Designing a nanobody against Csm2

The target is the bacterial CRISPR system Cms protein Csm2.

Target sequence: MKMDKDSSLKLANKLSEDAKKIAQLWEGERGASKNKIRKFFSEFRRIERVYKNGGSTDESFYRILPQLKLIISKVYYDSQRSGNSLPMSIKSFFEKEIKSISVKEDFEEFMLYFEAILGFANLKN

Starting nanobody, numbered sequentially along the chain: QVQLQESGGGLVQPGGSLRLSCAASGSIEVFAVLGWYRQAPGKQRELVAAITKLGSTNYADSVKGRFTISRDNAKNTVYLQMNSLKPEDTAVYYCTAFDADEMERYWGQGTQVTVSS

Predicted structure:
């Protein structure tokens, strides 16, 4: 798909202004620990590697899409299990973003967005 | 382990310009965010400018239109062009790089910028 001007501007803003805004919110949250967020980021990275090893095609994306959707459940289950959970704002962020992923480009853009958020955030253990 | 080394700081009069450079010991293409922070005496470190993998930039409101971040991947170097400098820009400027896979942020040693008559 060839990027049009509106899509390019939207992505540029997402990777800069929106990512910085989210990072500031995460820095201000009690329980937004680096280690907890690393666990989920690693899960997304594992799924991304499977997608890329399948050739980054529509087929390889649809093959991993159920695993992406299951992360929503894992986010909420983790909080119930340990009592040491991510803030609701961050759980809602993952749910909203994952629900927005329907084509491979959405997933590729989300991974860049998540990386940018982490790069703007100075998270603590 | 990536090492970052800043250069280009110094003393400049108000309205002057400086160009900061940050040389990395390895490839800078892999970092999710490259940037510049600054810290004035008695103040918290603040983000000045950042550039992402795809080249999207972000600037503090106080420097928009005056400062420009750029990168040269072939030279493994990040730049900060600072124009129309004000006394309020006086600070130690730190280069930073964030590796998302390691969840690690690397910092340079810092370079002093002083804007004074």
């Amino acid at each position: 798909m060839k990027m049009d001007k509106d899509s390019s501007l939207k992505l540029a803003n997402k990777l800069s202004e929106d990512a910085k805004k989210i990072a500031q919110l995460w820095e201000g949250e009690r329980g937004a620990s680096k280690n907890k967020i690393r666990k989920f980021f690693s899960e997304f990275r594992r799924i991304e590697r499977v997608y890329k090893n399948g050739g980054s095609t529509d087929e390889s994306f649809y093959r991993i899409l159920p695993q992406l959707k299951l992360i929503i459940s894992k986010v909420y289950y983790d909080s119930q299990r340990s009592g040491n959970s991510l803030p609701m704002s961050i759980k809602s962020f993952f749910e909203k973003e994952i629900k927005s992923i329907s084509v491979k480009e959405d997933f590729e853009e989300f991974m860049l967005y998540f990386e940018a958020i982490l790069g703007f955030a100075n998270l603590k253990n | 382990q990536v090492q970052l080394q800043e250069s280009g700081g110094g003393l400049v009069q108000p309205g002057g310009s400086l160009r900061l450079s940050c040389a990395a010991s390895g490839s800078i293409e892999v970092f999710a965010v490259l940037g510049w922070y600054r810290q004035a005496p008695g103040k918290q470190r603040e983000l000045v400018a950042a550039i992402t993998k795809l080249g999207s930039t972000n600037y503090a409101d106080s420097v928009k239109g005056r400062f420009t971040i750029s990168r040269d991947n072939a030279k493994n170097t990040v730049y900060l062009q600072m124009n129309s400098l004000k006394p309020e820009d006086t600070a130690v400027y730190y280069c930073t790089a964030f590796d998302a896979d390691e969840m690690e942020r690397y910092w340079g040693q810092g370079t002093q910028v002083t804007v004074s008559s």

Every structure here is a computed model, and every outcome is a prediction drawn from those models, not a measurement.

What happens if the starting nanobody, our first parent, takes the CDR3 mutations M103->E and R105->L?

Prediction: Binding is far weaker, and the parent stays. Binder M103 lies against target K34, R38 and L118, while R105 hydrogen-bonds to target N122 and the backbone of G119 and A121. The variant cannot be placed reliably, so its contacts are unknown, but a leucine side chain could not make those hydrogen bonds.

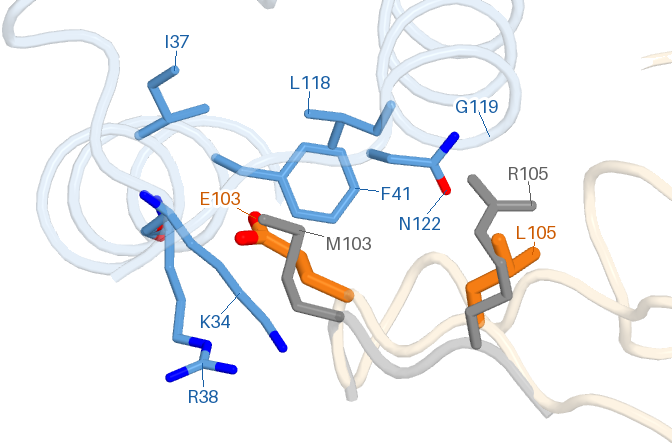
M103->E and R105->L laid onto the parent's pose, with old side chains gray, new ones orange and target residues, including K34, R38 and N122, blue. The close-ups each come from a single predicted structure, whose polar contacts are dashed; the text goes by what most predictions agree on, which may be fewer bonds.

Suppose we try M103->S, together with L54->E in CDR2?

Prediction: This pair ranks far lower and is dropped. No dependable binding arrangement emerges. In the parent, L54 rests on target L15 and L112, so a charge there is probably unwelcome, and serine offers little of methionine's packing surface. Either mutation could be responsible.

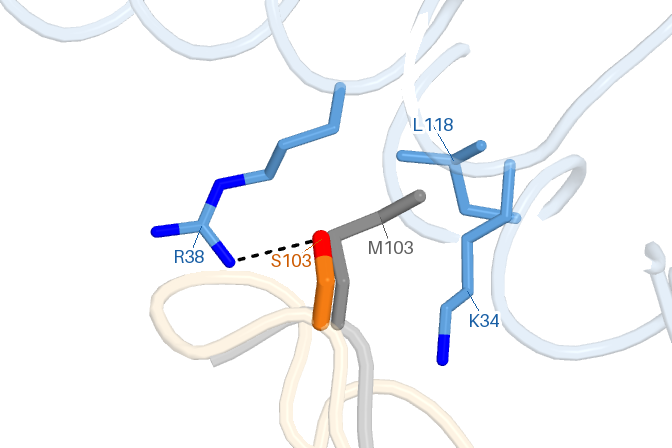
M103->S beside target K34, R38 and L118.

How about M103->F, with D99->S in the same loop?

Prediction: Binding is stronger, and this variant becomes the parent. Binder F103 gives up a backbone hydrogen bond to target K34, but still packs against K34, R38 and L118 and now reaches I37 and F41. Position 99 has no lasting contact before or after, so the ring's wider reach is the likelier cause, although this step does not separate the mutations.

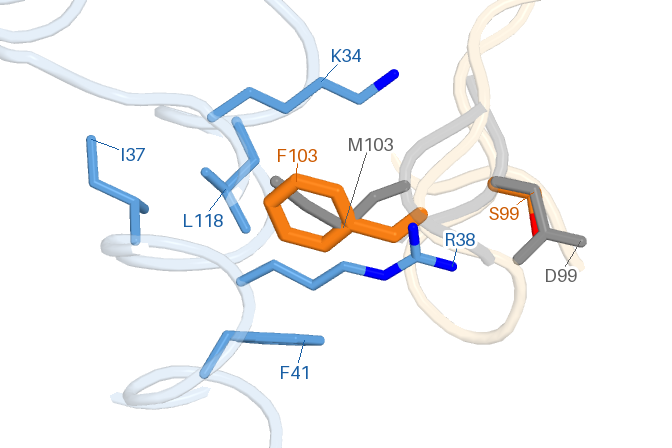
M103->F and D99->S with target K34, I37, R38, F41 and L118.

What do T57->I and N58->T in CDR2 do when joined by R105->K in CDR3?

Prediction: The trio ranks higher and is carried forward. Binder T58 keeps the hydrogen bond to target E17 and the packing against K20 and F120, losing a bond to K20 but adding contact with S16. Binder I57 only grazes the surface. K105 holds the target backbone at G119 and A121, without arginine's bonds to L118 and N122.

Elsewhere, binder Y59 gains a backbone hydrogen bond to target K20, binder D61 forms a salt bridge with that lysine, and binder Y37 moves its hydrogen bond from target N122 to the F120 backbone. The benefit may come from this broader resettling.

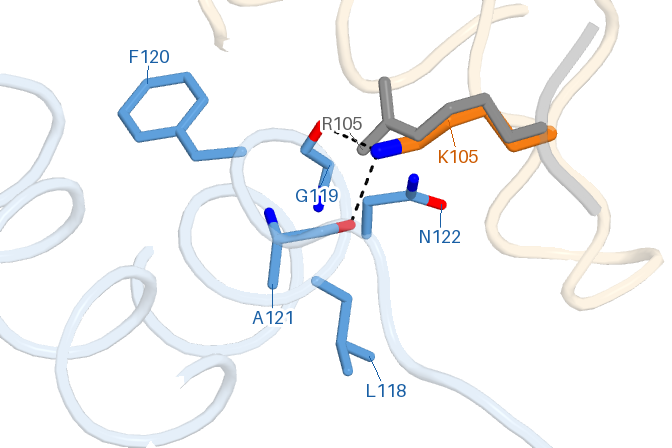
R105->K next to target residues L118 through N122.

Now what if T58->N restores the earlier asparagine while CDR3 takes F98->L?

Prediction: The combination is very harmful, and we keep the parent. The variant finds no convincing position on the target. Since earlier designs accommodate N58, suspicion falls on the loss of binder F98, whose ring covers target L118 and G119. Glycine has no side chain, leaving a flat patch that a ring may cover better than leucine.

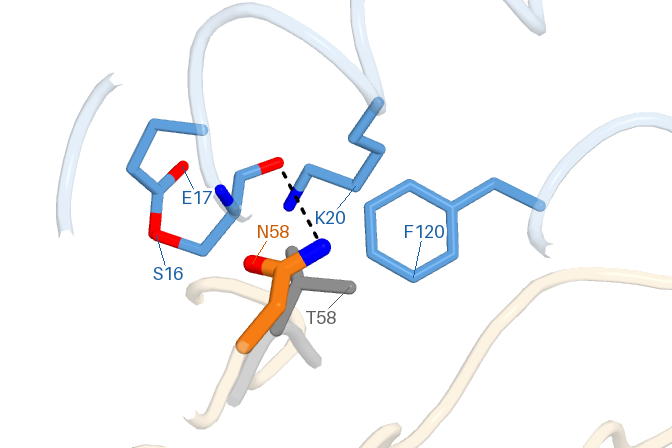
T58->N among target S16, E17, K20 and F120.

Where do L54->V and S56->A in CDR2, plus F103->N in CDR3, take us?

Prediction: They give stronger binding, and all three pass into the new parent. Binder V54 and A56 preserve the contacts with target L112 and L15, respectively, and both are nonpolar like those leucines. N103 lets go of target K34, I37 and L118, stays against R38 and F41, and adds hydrogen bonds to S42 and the R38 backbone.

Nearby, binder F98 now reaches target F41, and the backbone of binder A100 bonds to target R45. A smaller, polar residue at 103 may let the loop sit more snugly, though the credit belongs to the set.

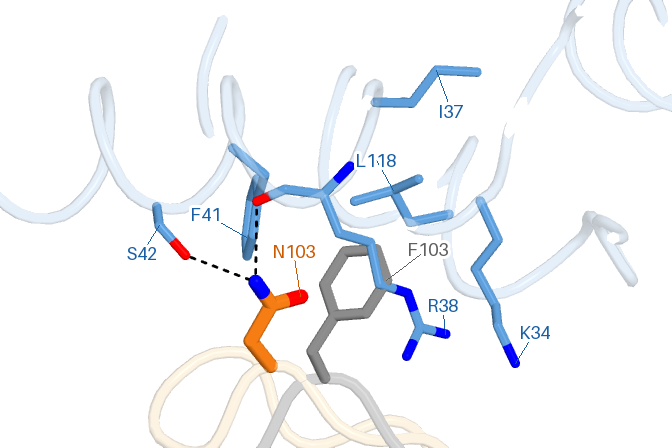
F103->N with target K34, I37, R38, F41, S42 and L118.

What would you expect from K53->S in CDR2 with F98->L and N103->D in CDR3?

Prediction: This variant ranks far below the parent and is set aside. Its placement is too uncertain to read contacts from. Serine cannot replace the salt bridge from binder K53 to target E115, leucine lacks the ring at 98, and aspartate lacks the amide that N103 uses to donate a hydrogen bond to the target backbone. Any of these could matter.

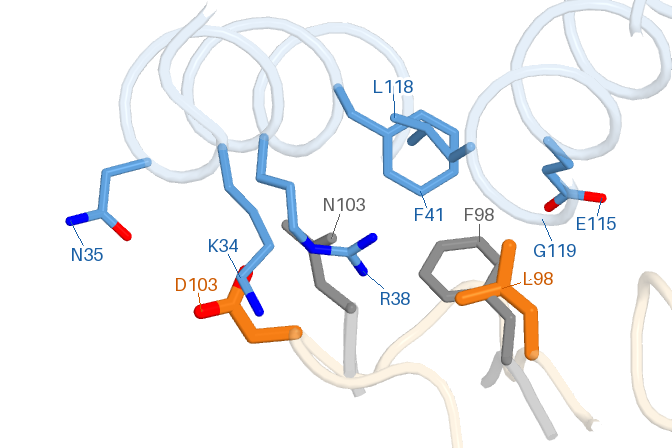
N103->D and F98->L near target R38, F41, L118 and G119.

And if V30->I in CDR1 accompanies N103->M, the original residue there?

Prediction: Binding is weaker, so neither is kept. Position 30 makes no consistent contact in either form. Binder M103 regains target L118 but loses asparagine's side-chain bonds to S42 and the R38 backbone. Binder F98 also leaves target F41, and A100 loses its bond to target R45, which suggests that asparagine helps seat the whole loop.

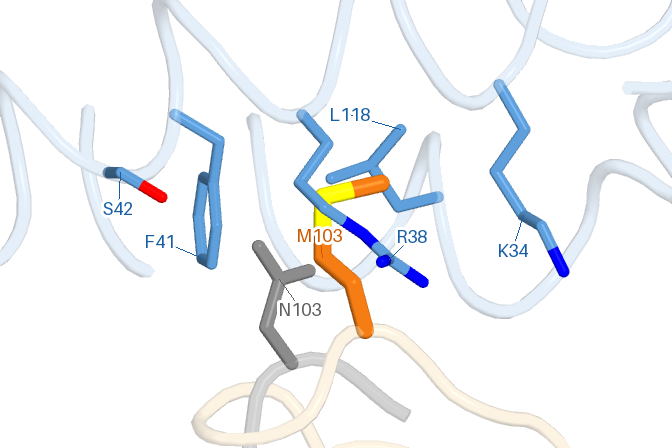
N103->M beside target K34, R38, F41, S42 and L118.

How does the nanobody respond to one mutation in each CDR, namely A32->P, T52->S and K105->R?

Prediction: It ranks much lower, and the parent stands. Binder P32 still meets target E115, S52 still meets target F120, and R105 even adds a bond to the target's L118 backbone. These contacts do not explain the drop. Losses elsewhere might, as binder Y37 loses its bond to target F120, L47 leaves that same residue, and V54 leaves target L112.

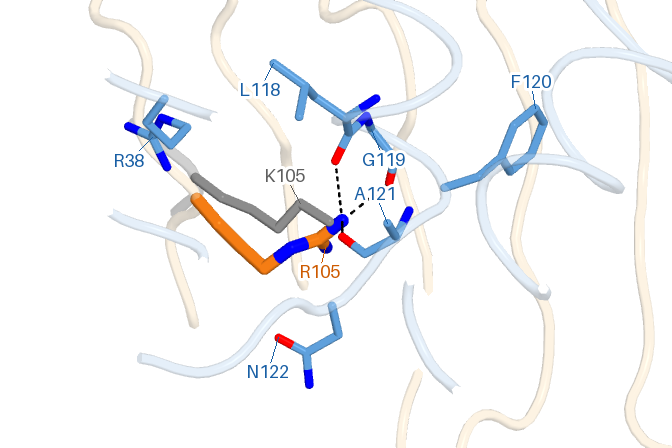
K105->R with target R38 and L118 through N122.

What follows from A56->M and T58->K in CDR2, combined with K105->V?

Prediction: Far weaker binding follows, with no trustworthy model of the complex, and the step is discarded. Valine cannot supply the hydrogen bonds from binder K105 to the target backbone. A lysine at 58 could be repelled by target K20, and methionine at 56 might crowd target L15, but these are inferences from the parent.

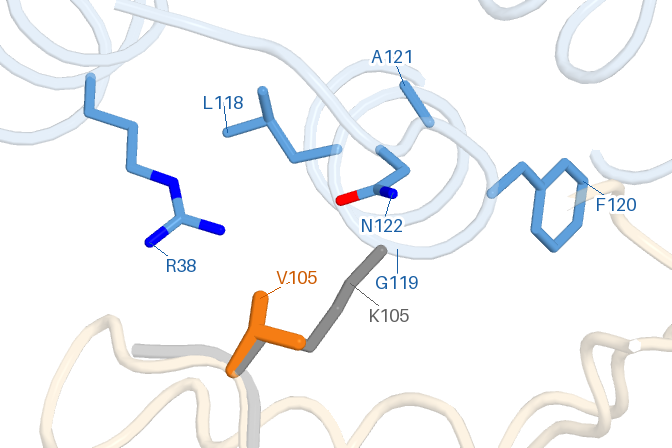
K105->V laid onto the parent's pose, near target R38 and L118 through N122.

What about V33->I in CDR1 paired with K105->R?

Prediction: The pair is very harmful, leaving the parent unchanged. Binder I33 adds target A116 to its contacts with G119 and F120, but R105 keeps only the backbone bond to target G119, losing A121. Binder Y37 and T52 lose their hold on target F120, and binder K53 comes near the like charge of target R45. Even conservative swaps can apparently unsettle their neighbours.

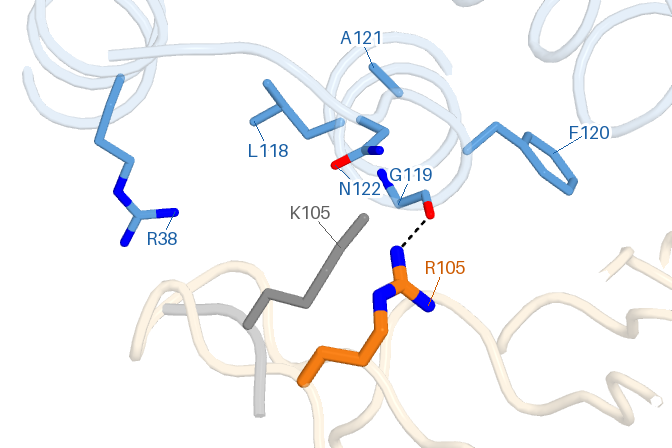
K105->R alongside target residues including G119, F120 and A121.

How do A50->S in CDR2 and A100->G in CDR3 fare?

Prediction: They rank far lower and are not retained. Binder S50 still touches target F120, though a hydroxyl is a less natural partner for that ring. G100 keeps the backbone bond to target R45 but loses alanine's packing against F41 and E115, and it may loosen the loop. CDR2 contacts shift too, with binder V54 and A56 leaving their target leucines.

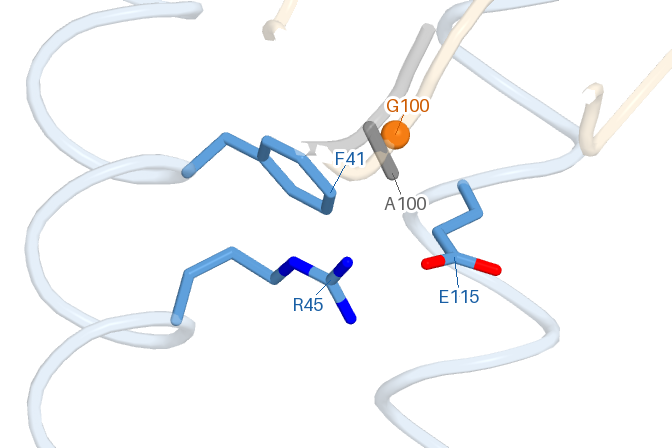
A100->G with target F41, R45 and E115.

Suppose the next step brings A50->I, A56->I and F98->N?

Prediction: Binding is much weaker, and we stay with the parent. Binder N98 gains a hydrogen bond to the target's G119 backbone but gives up the ring's packing against F41 and L118. I50, despite its size, only brushes target F120, and binder Y37 and T52 lose their contacts there. I56 still meets target L15. Lost nonpolar packing is a plausible cause.

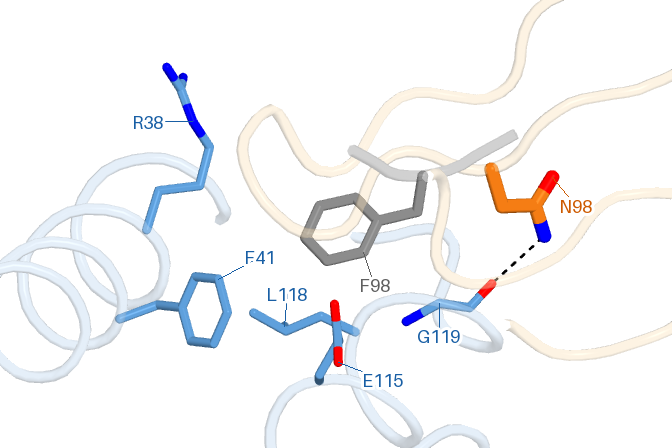
F98->N among target R38, F41, E115, L118 and G119.

What happens when N103->F arrives with A32->G and D101->I?

Prediction: The variant ranks lower and is left behind. Binder F103 recovers its broad packing, at the cost of asparagine's side-chain hydrogen bonds. I101 cannot keep aspartate's salt bridge to target R45, and G32 scarcely reaches target E115. Binder E104 gains a salt bridge to target K34, but D61 loses its own to target K20. The extra packing seems not to repay these losses.

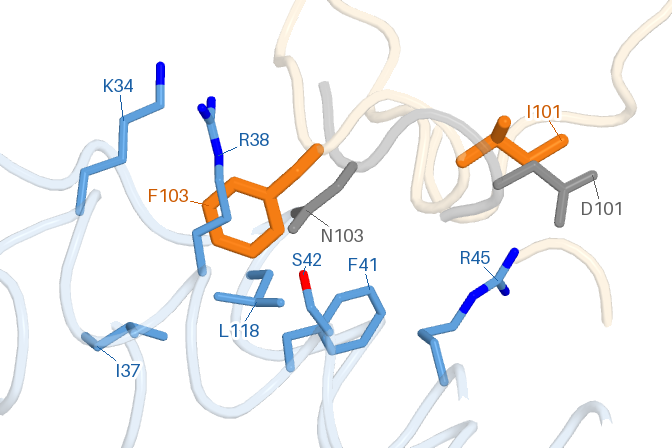
N103->F and D101->I near target K34, R38, F41, S42 and R45.

What is the effect of A32->V in CDR1 with A100->T and E104->D in CDR3?

Prediction: Together they are very harmful, and the parent remains. Binder V32 keeps contact with target E115, and D104 forms a salt bridge with target R38, which glutamate hardly reaches. T100 packs against target R45 in place of the backbone bond, and binder N103 slips off target F41. Branched side chains may crowd these small sites, but the contacts only partly explain so large a fall.

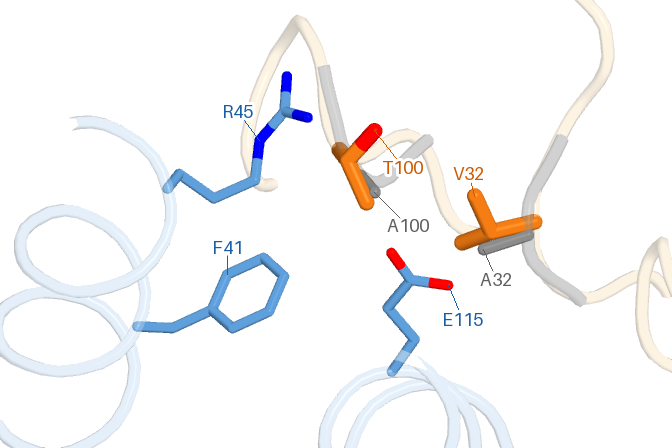
A100->T and A32->V with target F41, R45 and E115.

How does the design do with K53->Y and A56->G, both in CDR2?

Prediction: Binding is weaker, and the pair is not adopted. Binder Y53 trades the salt bridge with target E115 for packing against L112, while G56, lacking alanine's methyl group, nearly loses target L15. Binder T58 also drops its bond to target E17. The new aromatic contact appears too little to compensate.

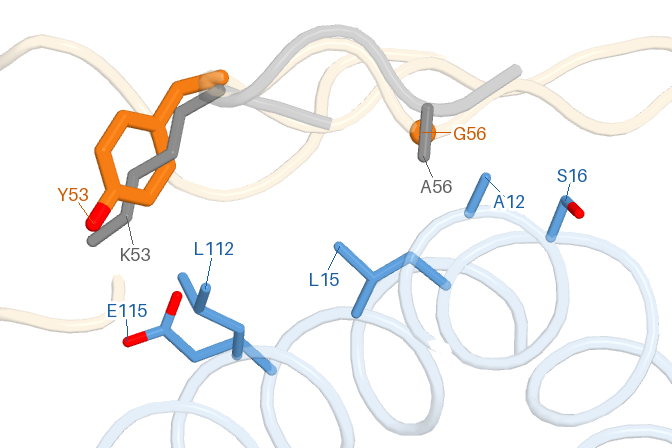
K53->Y and A56->G beside target A12, L15, S16, L112 and E115.

The best design overall comes from the sixth step and carries L54->V, S56->A, T57->I, N58->T, D99->S, M103->N and R105->K. Its predicted binding is far stronger than the starting nanobody's, and its interface is modelled with confidence.

Final sequence: QVQLQESGGGLVQPGGSLRLSCAASGSIEVFAVLGWYRQAPGKQRELVAAITKVGAITYADSVKGRFTISRDNAKNTVYLQMNSLKPEDTAVYYCTAFSADENEKYWGQGTQVTVSS

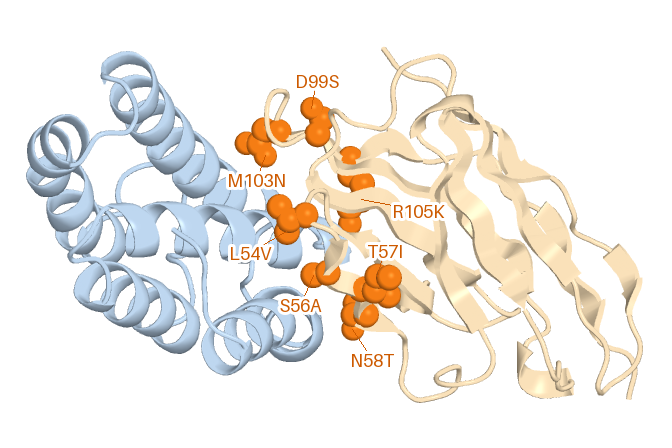
The whole final complex, with the target pale blue, the binder pale orange and side chains that differ from the start as orange spheres.

So what does Csm2 want from a binder? Because the mutations come in groups, each preference is an inference. The predictions favor nonpolar cover for target F41, L118, G119 and F120, supplied by an aromatic ring at binder 98 and by V33, L47, A50 and T52 around target F120. They also favor compact side chains at the binder's A32, A100, V54 and A56, the last two facing target leucines.

Around that core, the predictions favor well-matched polar partners. Binder N103 bonds to target R38 and S42, K105 and Y37 to the target backbone from G119 to A121, and T58 to target E17. Binder K53, D61 and D101 pair with the opposite charges of target E115, K20 and R45, respectively.

The changes to avoid, judging by the lower-ranked variants, are removing the ring at 98, giving up the charges at 53 or 101, putting a negative charge at 54 or 103, and shrinking or enlarging the alanines at 32, 56 and 100. Lysine is favored over arginine or a nonpolar residue at 105. In these models, a new contact seldom pays when the binder's hold around target F120 loosens.